The site on this target poses a problem of mixed chemistry. Its strands and loops set positive and negative charges beside small polar groups and a few nonpolar side chains, so a binder has to cover greasy surface without stranding the polar groups next to it. The target is transcriptional coactivator p15 (PC4) from Microvirga lotononidis, possibly a single domain of it. Every structure and outcome here is a prediction, with no binding measurement behind it.

Target: MEDSSIIATIGKNSLEEVRVTFNKYKGSHLLDVRTFSAFAGEDKQATKKGISLKVEKLPELIAALQTAQAEAARLGLLEGGAA

Starting design: MNVKEIIKKIIKLIKKIIAGGGLSLDEEDEQILILINLAYKLVKSKKTKKKVRKIFNKMANVDDDDKKKKVKIAKKLIKVLKKYLKSQ

Predicted starting complex, target first:
Amino acid sequence: MEDSSIIATIGKNSLEEVRVTFNKYKGSHLLDVRTFSAFAGEDKQATKKGISLKVEKLPELIAALQTAQAEAARLGLLEGGAA
Amino acid sequence: MNVKEIIKKIIKLIKKIIAGGGLSLDEEDEQILILINLAYKLVKSKKTKKKVRKIFNKMANVDDDDKKKKVKIAKKLIKVLKKYLKSQ
């Protein structure tokens, strides 16, 4: 189990959420974005559904996600745009 | 309404969800996980509780788009619950 603090949380449903954390593994600092799920009223547990990237890749990930957001807007997949 | 009847209804609901094509909708996935949690609370056998916990963990770890694996795990839960009912 990785010992890290939660940087951000994105809700999925009543039992699941996505967590953004930094983890250290074999001397590398990793960005982790991962689904956590709750069983029987217990604290949410990490699932295998997620990604880990070296933290140095974070600027590239942000740029990719911004490109995805622009494409989603162009396709009309985002609500509330005034454009 | 008794525990056996509730477990039979859980089995019917899971069958209905997987028969609807096993869609990867977040709502259907949430419904299955809720039903597994409810089954866990209702079965009394330590042996059966352990099996249900393992099934939950498998289901929670299946890729969202892997319909075939979700159906396989759901059928395993149905089998576990039917066997539990026979032992009651």

The binder, an 88-residue helical protein, meets the target mainly through helices 2 and 3 and a following loop. It serves as the current lead until a trial improves on it.

## Trial 1: positions 26, 63 and 81

With valine in place of Asp26, glutamate in place of Asp63 and isoleucine in place of Leu81, predicted affinity rises. In helix 2, Asp26 only grazes target Lys12 and Asn13, and valine makes no lasting contact. Loop position 63 skims target Lys49 either way, while position 81 in helix 4 stays off the interface. The contacts do not explain the gain, and all three swaps carry forward.

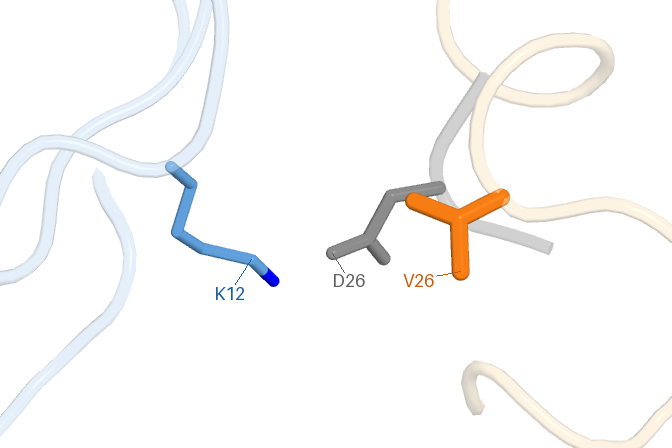
Valine in place of Asp26 near target Lys12, with the old side chain gray, the new one orange and the target blue. Throughout, dashed lines are the polar contacts of just the one model drawn; only those that persist from model to model count as bonds in the text.

## Trial 2: position 60

Arginine in place of Ala60, in helix 3, leaves predicted affinity about the same. The backbone hydrogen bond to target Lys49 persists, and the long side chain adds hydrogen bonds to target Ser37 and packing against Thr47. Binder Asn37, however, loses its bond to the target Ala38 backbone, which may offset these additions. Alanine stays.

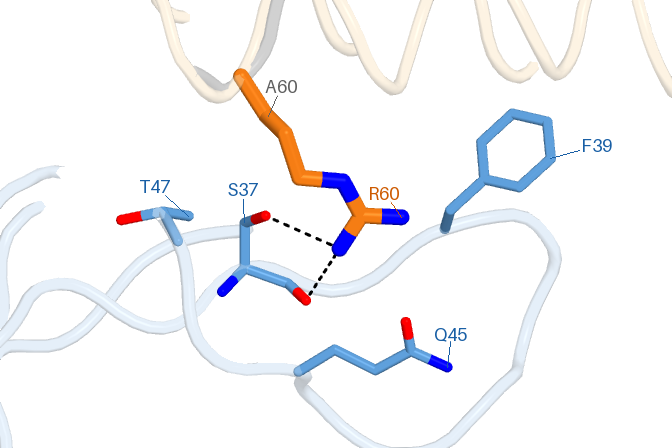
Arginine in place of Ala60, with target Ser37, Phe39, Gln45 and Thr47.

## Trial 3: positions 26 and 29

Aspartate in place of Val26 and asparagine in place of Asp29 are together predicted to stabilize the complex. The restored Asp26 now forms a salt bridge with target Lys12 and a backbone hydrogen bond to Asn13, despite lying near the like-charged Glu16. Asn29 packs against that target glutamate and hydrogen bonds to it, whereas Asp29 had no stable partner. Trading an acid for a neutral donor plausibly lets helix 2 settle closer. This becomes the current lead.

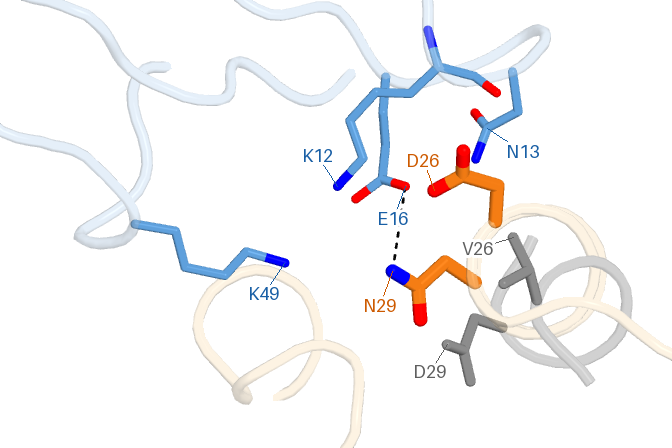
Aspartate in place of Val26 and asparagine in place of Asp29, with target Lys12, Asn13, Glu16 and Lys49.

## Trial 4: position 26

Predicted affinity hardly moves with glycine in place of Asp26. The salt bridge to target Lys12 disappears, as does the unfavorable proximity to Glu16, while the backbone bond to Asn13 survives. Attraction and repulsion may roughly cancel here, hinting that Asn29 matters more in the previous gain. Asp26 is kept.

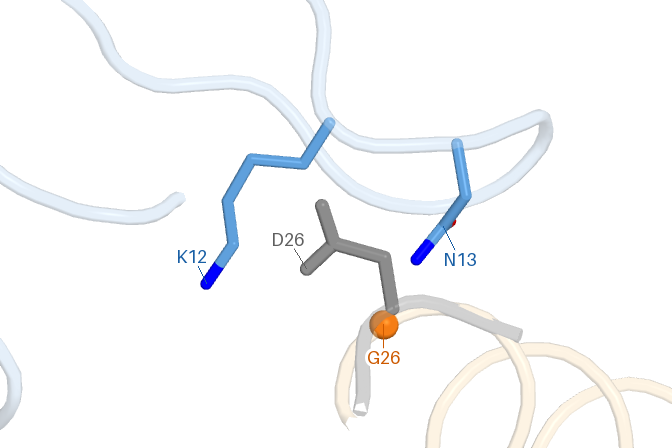
Glycine in place of Asp26, with target Lys12 and Asn13.

## Trial 5: positions 40 and 56

With phenylalanine in place of Tyr40 and leucine in place of Phe56, predicted affinity falls sharply. Position 40 in helix 2 keeps target Ala40 but loses Phe39. In helix 3, Phe56 spans target Ser37, Ala38 and Phe39, whereas leucine reaches only Phe39. Binder Asp26 also loses its hold. Thinner coverage of this target loop is a likely cause, though the swaps cannot be separated. Both are dropped.

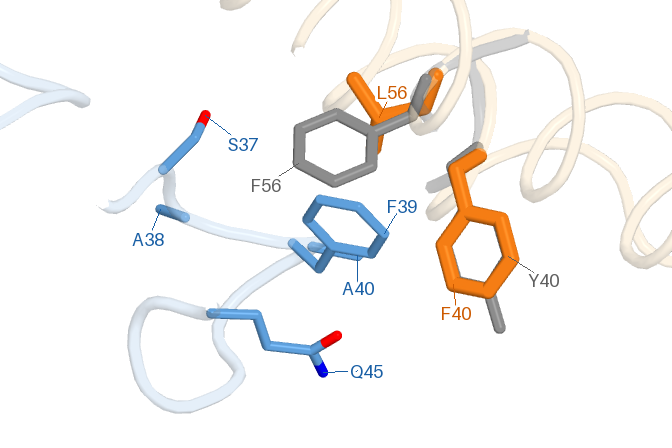
Leucine in place of Phe56 and phenylalanine in place of Tyr40, with target Ser37, Ala38, Phe39 and Ala40.

## Trial 6: positions 33, 60 and 61

Histidine in place of Leu33, histidine in place of Ala60 and serine in place of Asn61 are computed to be unfavorable as a set. His33 touches target Leu15 and Glu16 as leucine does, but is more polar. His60 meets target Thr47, and its backbone bond shifts from Lys49 to Lys48. The short Ser61 gives up asparagine's packing on target Thr47 and its bond to the Lys48 backbone. Any of these could contribute, and none is kept.

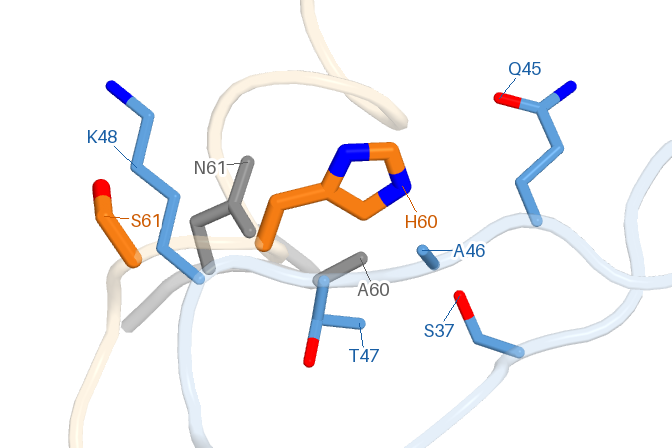
Histidine in place of Ala60 and serine in place of Asn61, with target Gln45, Thr47 and Lys48.

## Trial 7: position 61

Phenylalanine in place of Asn61 makes little difference to predicted affinity. The ring lies against target Lys48 but cannot hydrogen bond to its backbone. Binder Ala60 takes up a backbone bond to Lys48, releasing Lys49, and packs against Thr47. This rearrangement seems to compensate, so the asparagine's bond appears replaceable. The current lead stands.

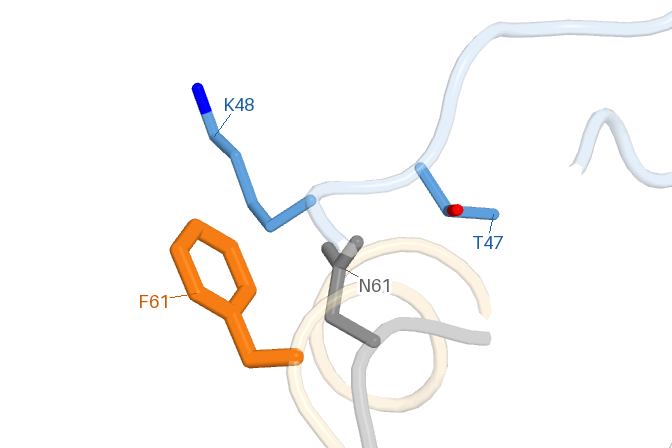
Phenylalanine in place of Asn61, with target Thr47 and Lys48.

## Trial 8: position 30

Predicted affinity is lower with phenylalanine in place of Glu30. From helix 2, the glutamate packs against target Asn13 and hydrogen bonds to both the backbone and side chain of Ser14. The ring touches target Asn13 and Leu15 but supplies neither bond. Nonpolar contact appears a poor substitute for an acceptor at this polar turn, and Glu30 remains.

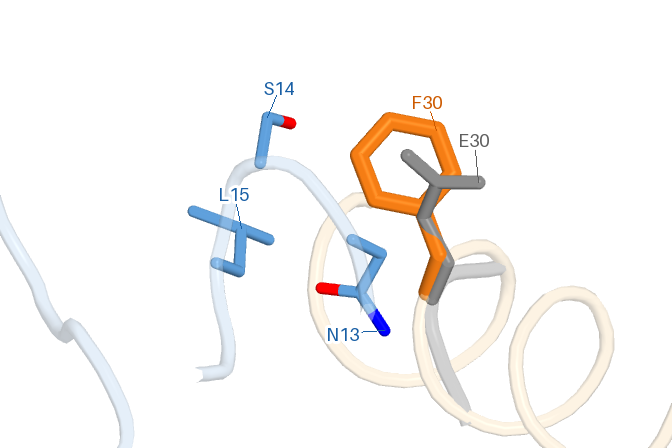
Phenylalanine in place of Glu30, with target Asn13, Ser14 and Leu15.

## Trial 9: positions 40, 53 and 56

Combining asparagine in place of Tyr40, lysine in place of Arg53 and tyrosine in place of Phe56 gives about the same predicted affinity. Asn40 retains target Phe39 but not Ala40. Lys53, in helix 3, preserves arginine's packing on target Phe39 and salt bridge to Glu42. Tyr56 still covers target Ala38 and Phe39, adding hydrogen bonds to Ser37 and the Ala38 backbone. The main interactions survive, although opposing effects could be hidden. The set is not adopted.

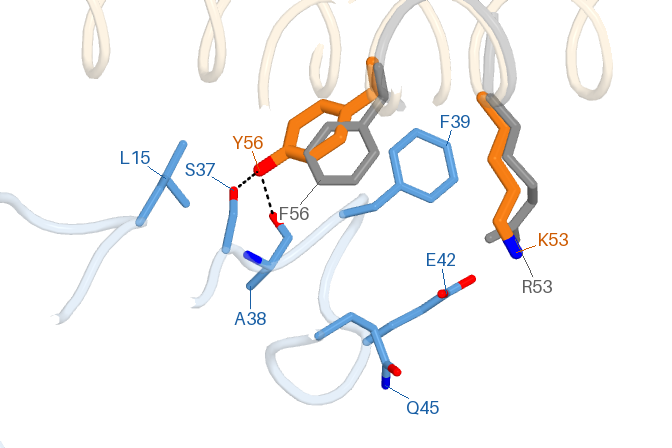
Tyrosine in place of Phe56 and lysine in place of Arg53, with target Ser37, Ala38, Phe39 and Glu42.

## Trial 10: positions 37 and 53

Phenylalanine in place of Asn37 and lysine in place of Arg53 are predicted to destabilize the complex severely. No reliable bound arrangement emerges, so new contacts cannot be read. In the current lead, Asn37 in helix 2 bonds to the backbone of target Ala38 and Ala40 and rests against Phe39. Since trial 9 accommodates Lys53, suspicion falls on the bulky ring, which cannot make those bonds. Neither swap is kept.

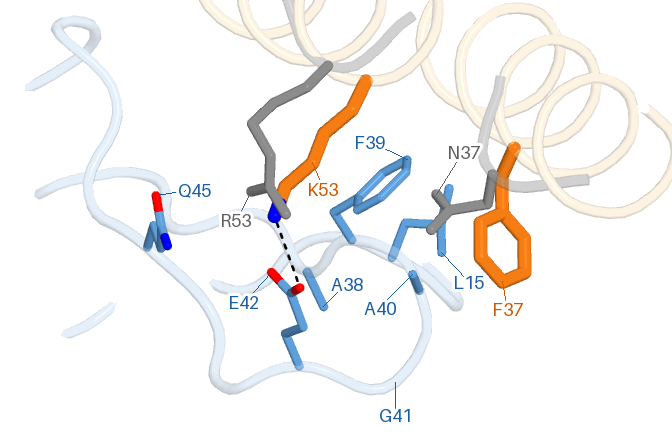
Phenylalanine in place of Asn37 and lysine in place of Arg53, with target Ala38, Phe39, Ala40 and Glu42.

## Trial 11: position 34

With leucine in place of Ile34, predicted affinity holds steady. Both isomers pack against target Leu15 from helix 2, although binder Leu33 loses its share of that contact. Nonpolar character seems to matter more here than branching. Isoleucine stays.

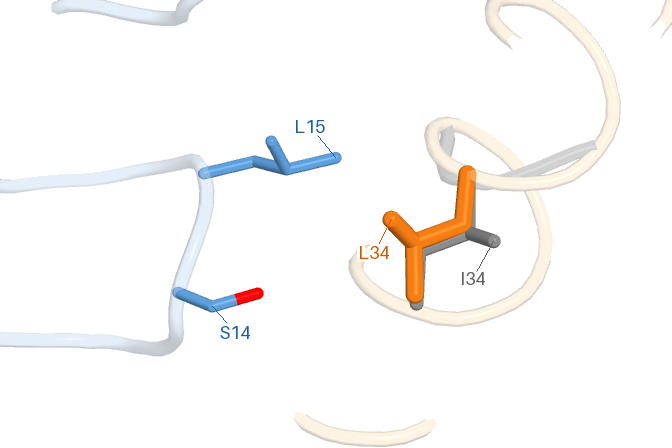
Leucine in place of Ile34, with target Ser14 and Leu15.

## Trial 12: position 33

Phenylalanine in place of Leu33 is computed to be roughly neutral. The ring covers the same target residues, Leu15 and Glu16, while binder Ile34, Asn37 and Asn61 each shed a contact. The larger side chain apparently fits without adding anything overall, and Leu33 remains.

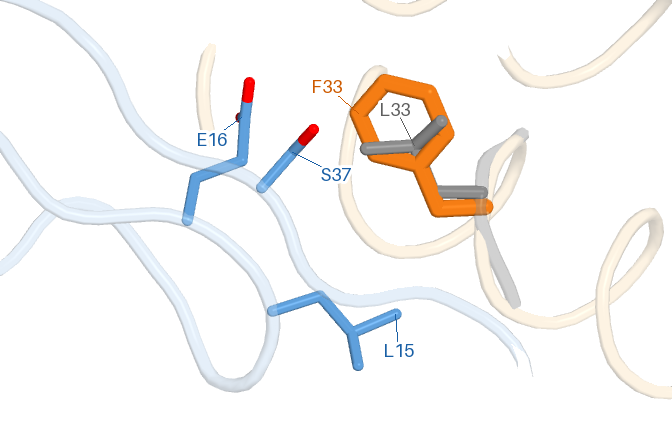
Phenylalanine in place of Leu33, with target Leu15, Glu16 and Ser37.

## Trial 13: positions 30 and 64

Predicted affinity falls steeply with glycine in place of Glu30 and serine in place of Asp64. Glycine loses the hydrogen bonds to target Ser14 and may also loosen helix 2. In the binder loop, serine abandons Asp64's salt bridges to target Lys12 and Lys49. Binder Asn29 also loses its bond to target Glu16. Two polar anchors vanish together, so their shares of the loss are unknown. Both acids stay.

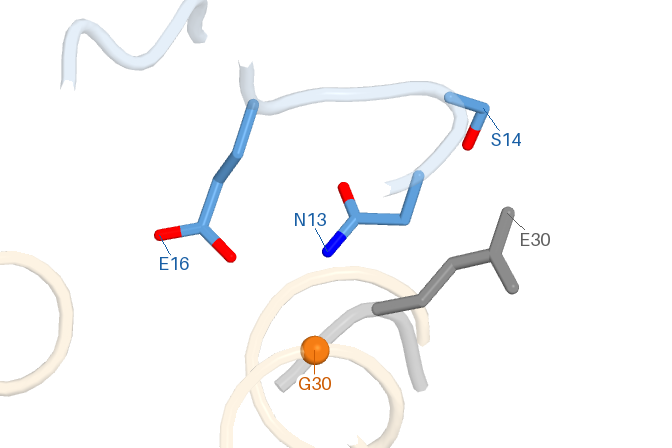
Glycine in place of Glu30, with target Asn13, Ser14 and Glu16.

## Trial 14: position 40

Asparagine in place of Tyr40, on its own, makes predicted affinity rise. The smaller side chain still touches target Phe39 but releases Ala40, and binder Ile36 gains contact with Phe39. Removing the ring may let the helix fit this loop better, though Ile36 makes that contact in unimproved designs too. The result suggests that the other swaps in trial 9 together mask a benefit. Asn40 joins the current lead.

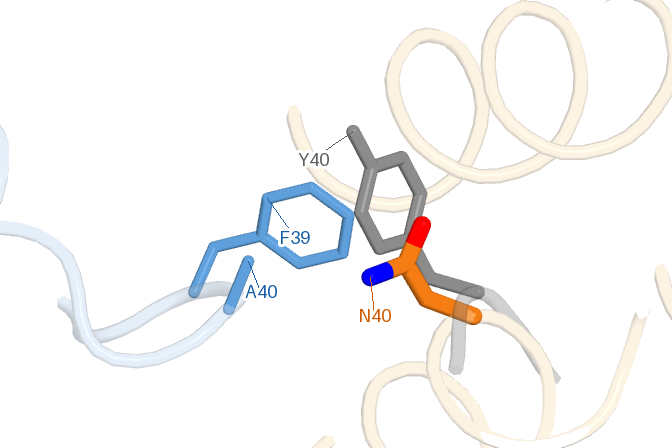
Asparagine in place of Tyr40, with target Phe39 and Ala40.

## Trial 15: positions 37 and 62

Aspartate in place of Asn37 with isoleucine in place of Val62 is computed to be unfavorable. Loop position 62 keeps its backbone bond to target Lys49. Asp37 still bonds to the target Ala40 backbone but loses Ala38 and Phe39. An amide can both donate and accept hydrogen bonds, whereas a carboxylate only accepts, making position 37 the likelier cause. The pair is dropped.

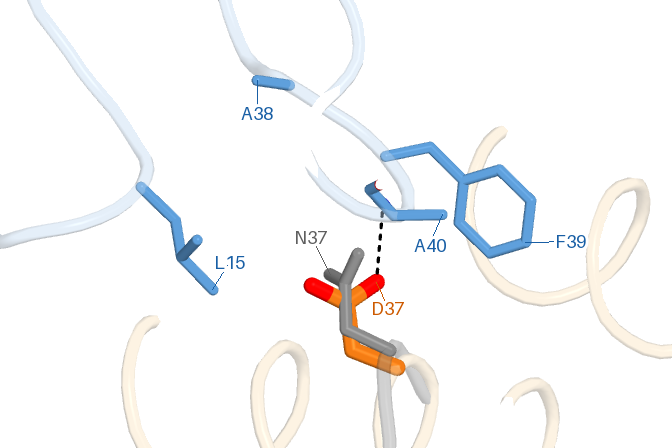
Aspartate in place of Asn37, with target Leu15, Ala38, Phe39 and Ala40.

## Trial 16: positions 29, 40 and 63

With aspartate in place of Asn29, tyrosine in place of Asn40 and aspartate in place of Glu63, predicted affinity is far lower. Asp29 loses the bond to target Glu16, and binder Asp26 disengages from target Lys12 and Asn13. Tyr40 regains target Ala40, while position 63 still only brushes Lys49. These reversions undo parts of three earlier gains, and repulsion from target Glu16 probably contributes. None is adopted.

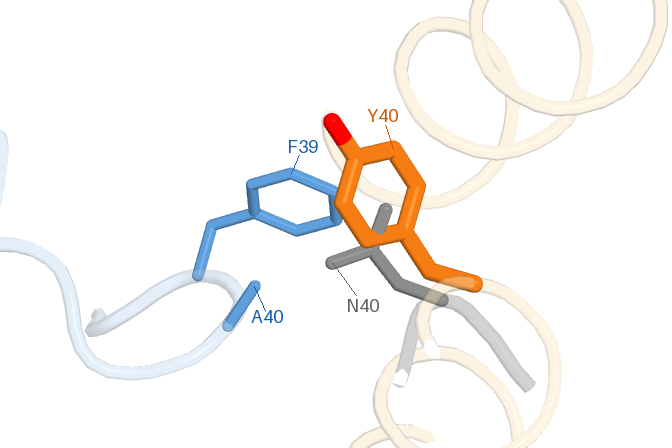
Tyrosine in place of Asn40, with target Phe39 and Ala40.

## Trial 17: position 30

Aspartate in place of Glu30 leaves predicted affinity essentially unchanged. The shorter acid keeps the packing against target Asn13 and the hydrogen bonds to Ser14. Set beside trial 8, this suggests that the carboxylate matters more than its reach. Glu30 is retained.

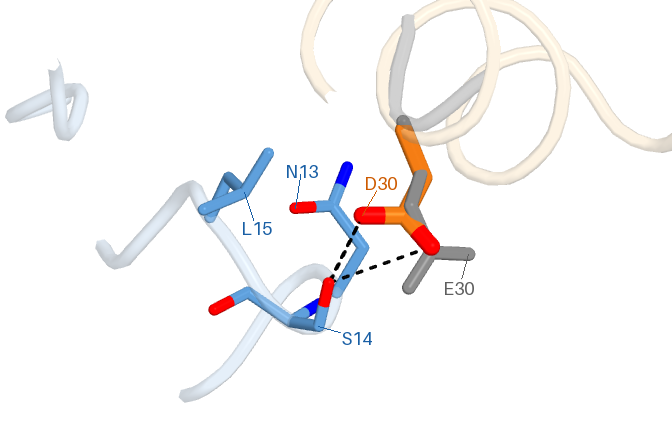
Aspartate in place of Glu30, with target Asn13, Ser14 and Leu15.

## Trial 18: positions 29, 33 and 53

Leucine in place of Asn29, glutamate in place of Leu33 and glutamine in place of Arg53 are predicted to destabilize the complex greatly. The binder finds no dependable placement, so only the old contacts offer clues. Leucine cannot hydrogen bond to target Glu16, glutamate would put a negative charge beside that acid and the nonpolar Leu15, and glutamine cannot form the salt bridge to target Glu42. All three are discarded.

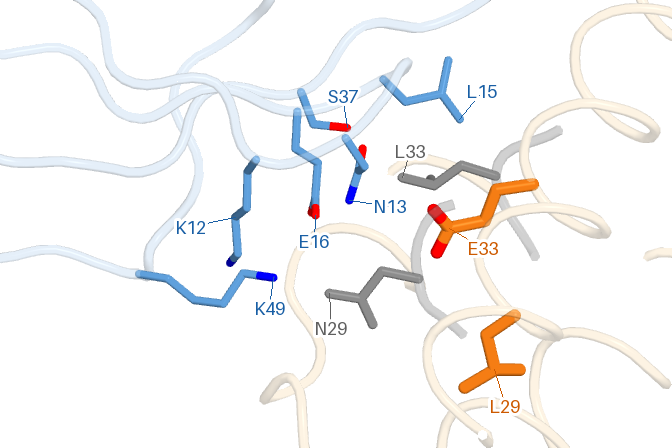
Glutamate in place of Leu33 and leucine in place of Asn29, with target Lys12, Asn13, Leu15 and Glu16.

## What this target wants

The best design comes from trial 14 and differs from the start by Asn29, Asn40, Glu63 and Ile81. Its predicted affinity is far higher, and its interface is modelled with confidence.

Final design: MNVKEIIKKIIKLIKKIIAGGGLSLDEENEQILILINLANKLVKSKKTKKKVRKIFNKMANVEDDDKKKKVKIAKKLIKVIKKYLKSQ

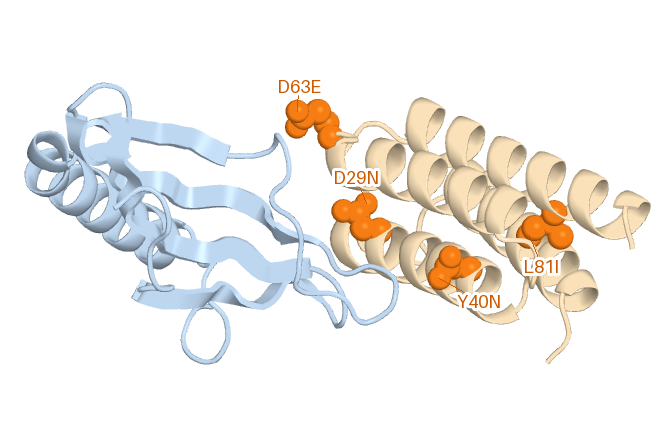
The whole final complex, with the target pale blue, the binder pale orange and side chains that differ from the start as orange spheres.

Along helix 2, the predictions favor a neutral hydrogen bond donor at binder position 29 facing target Glu16, an acid of either length at 30 for target Ser14, and nonpolar side chains at 33 and 34 over target Leu15. Around target Phe39, they favor asparagine at 37 to bond with the loop backbone, asparagine over tyrosine at 40, a positive charge at 53 for target Glu42, and an aromatic ring at 56. Binder Asp64 bridges target Lys12 and Lys49, while positions 60 and 62 hold Lys49 through backbone bonds. Support for 29, 37, 53, 56 and 64 comes from combined swaps and is less certain.

Positions 26, 60 and 61 tolerate quite different side chains, and added contacts alone do not ensure higher predicted affinity. The predictions argue against acids at 29 or 33 beside target Glu16, rings in place of the hydrogen bonding groups at 30 or 37, and a smaller side chain at 56.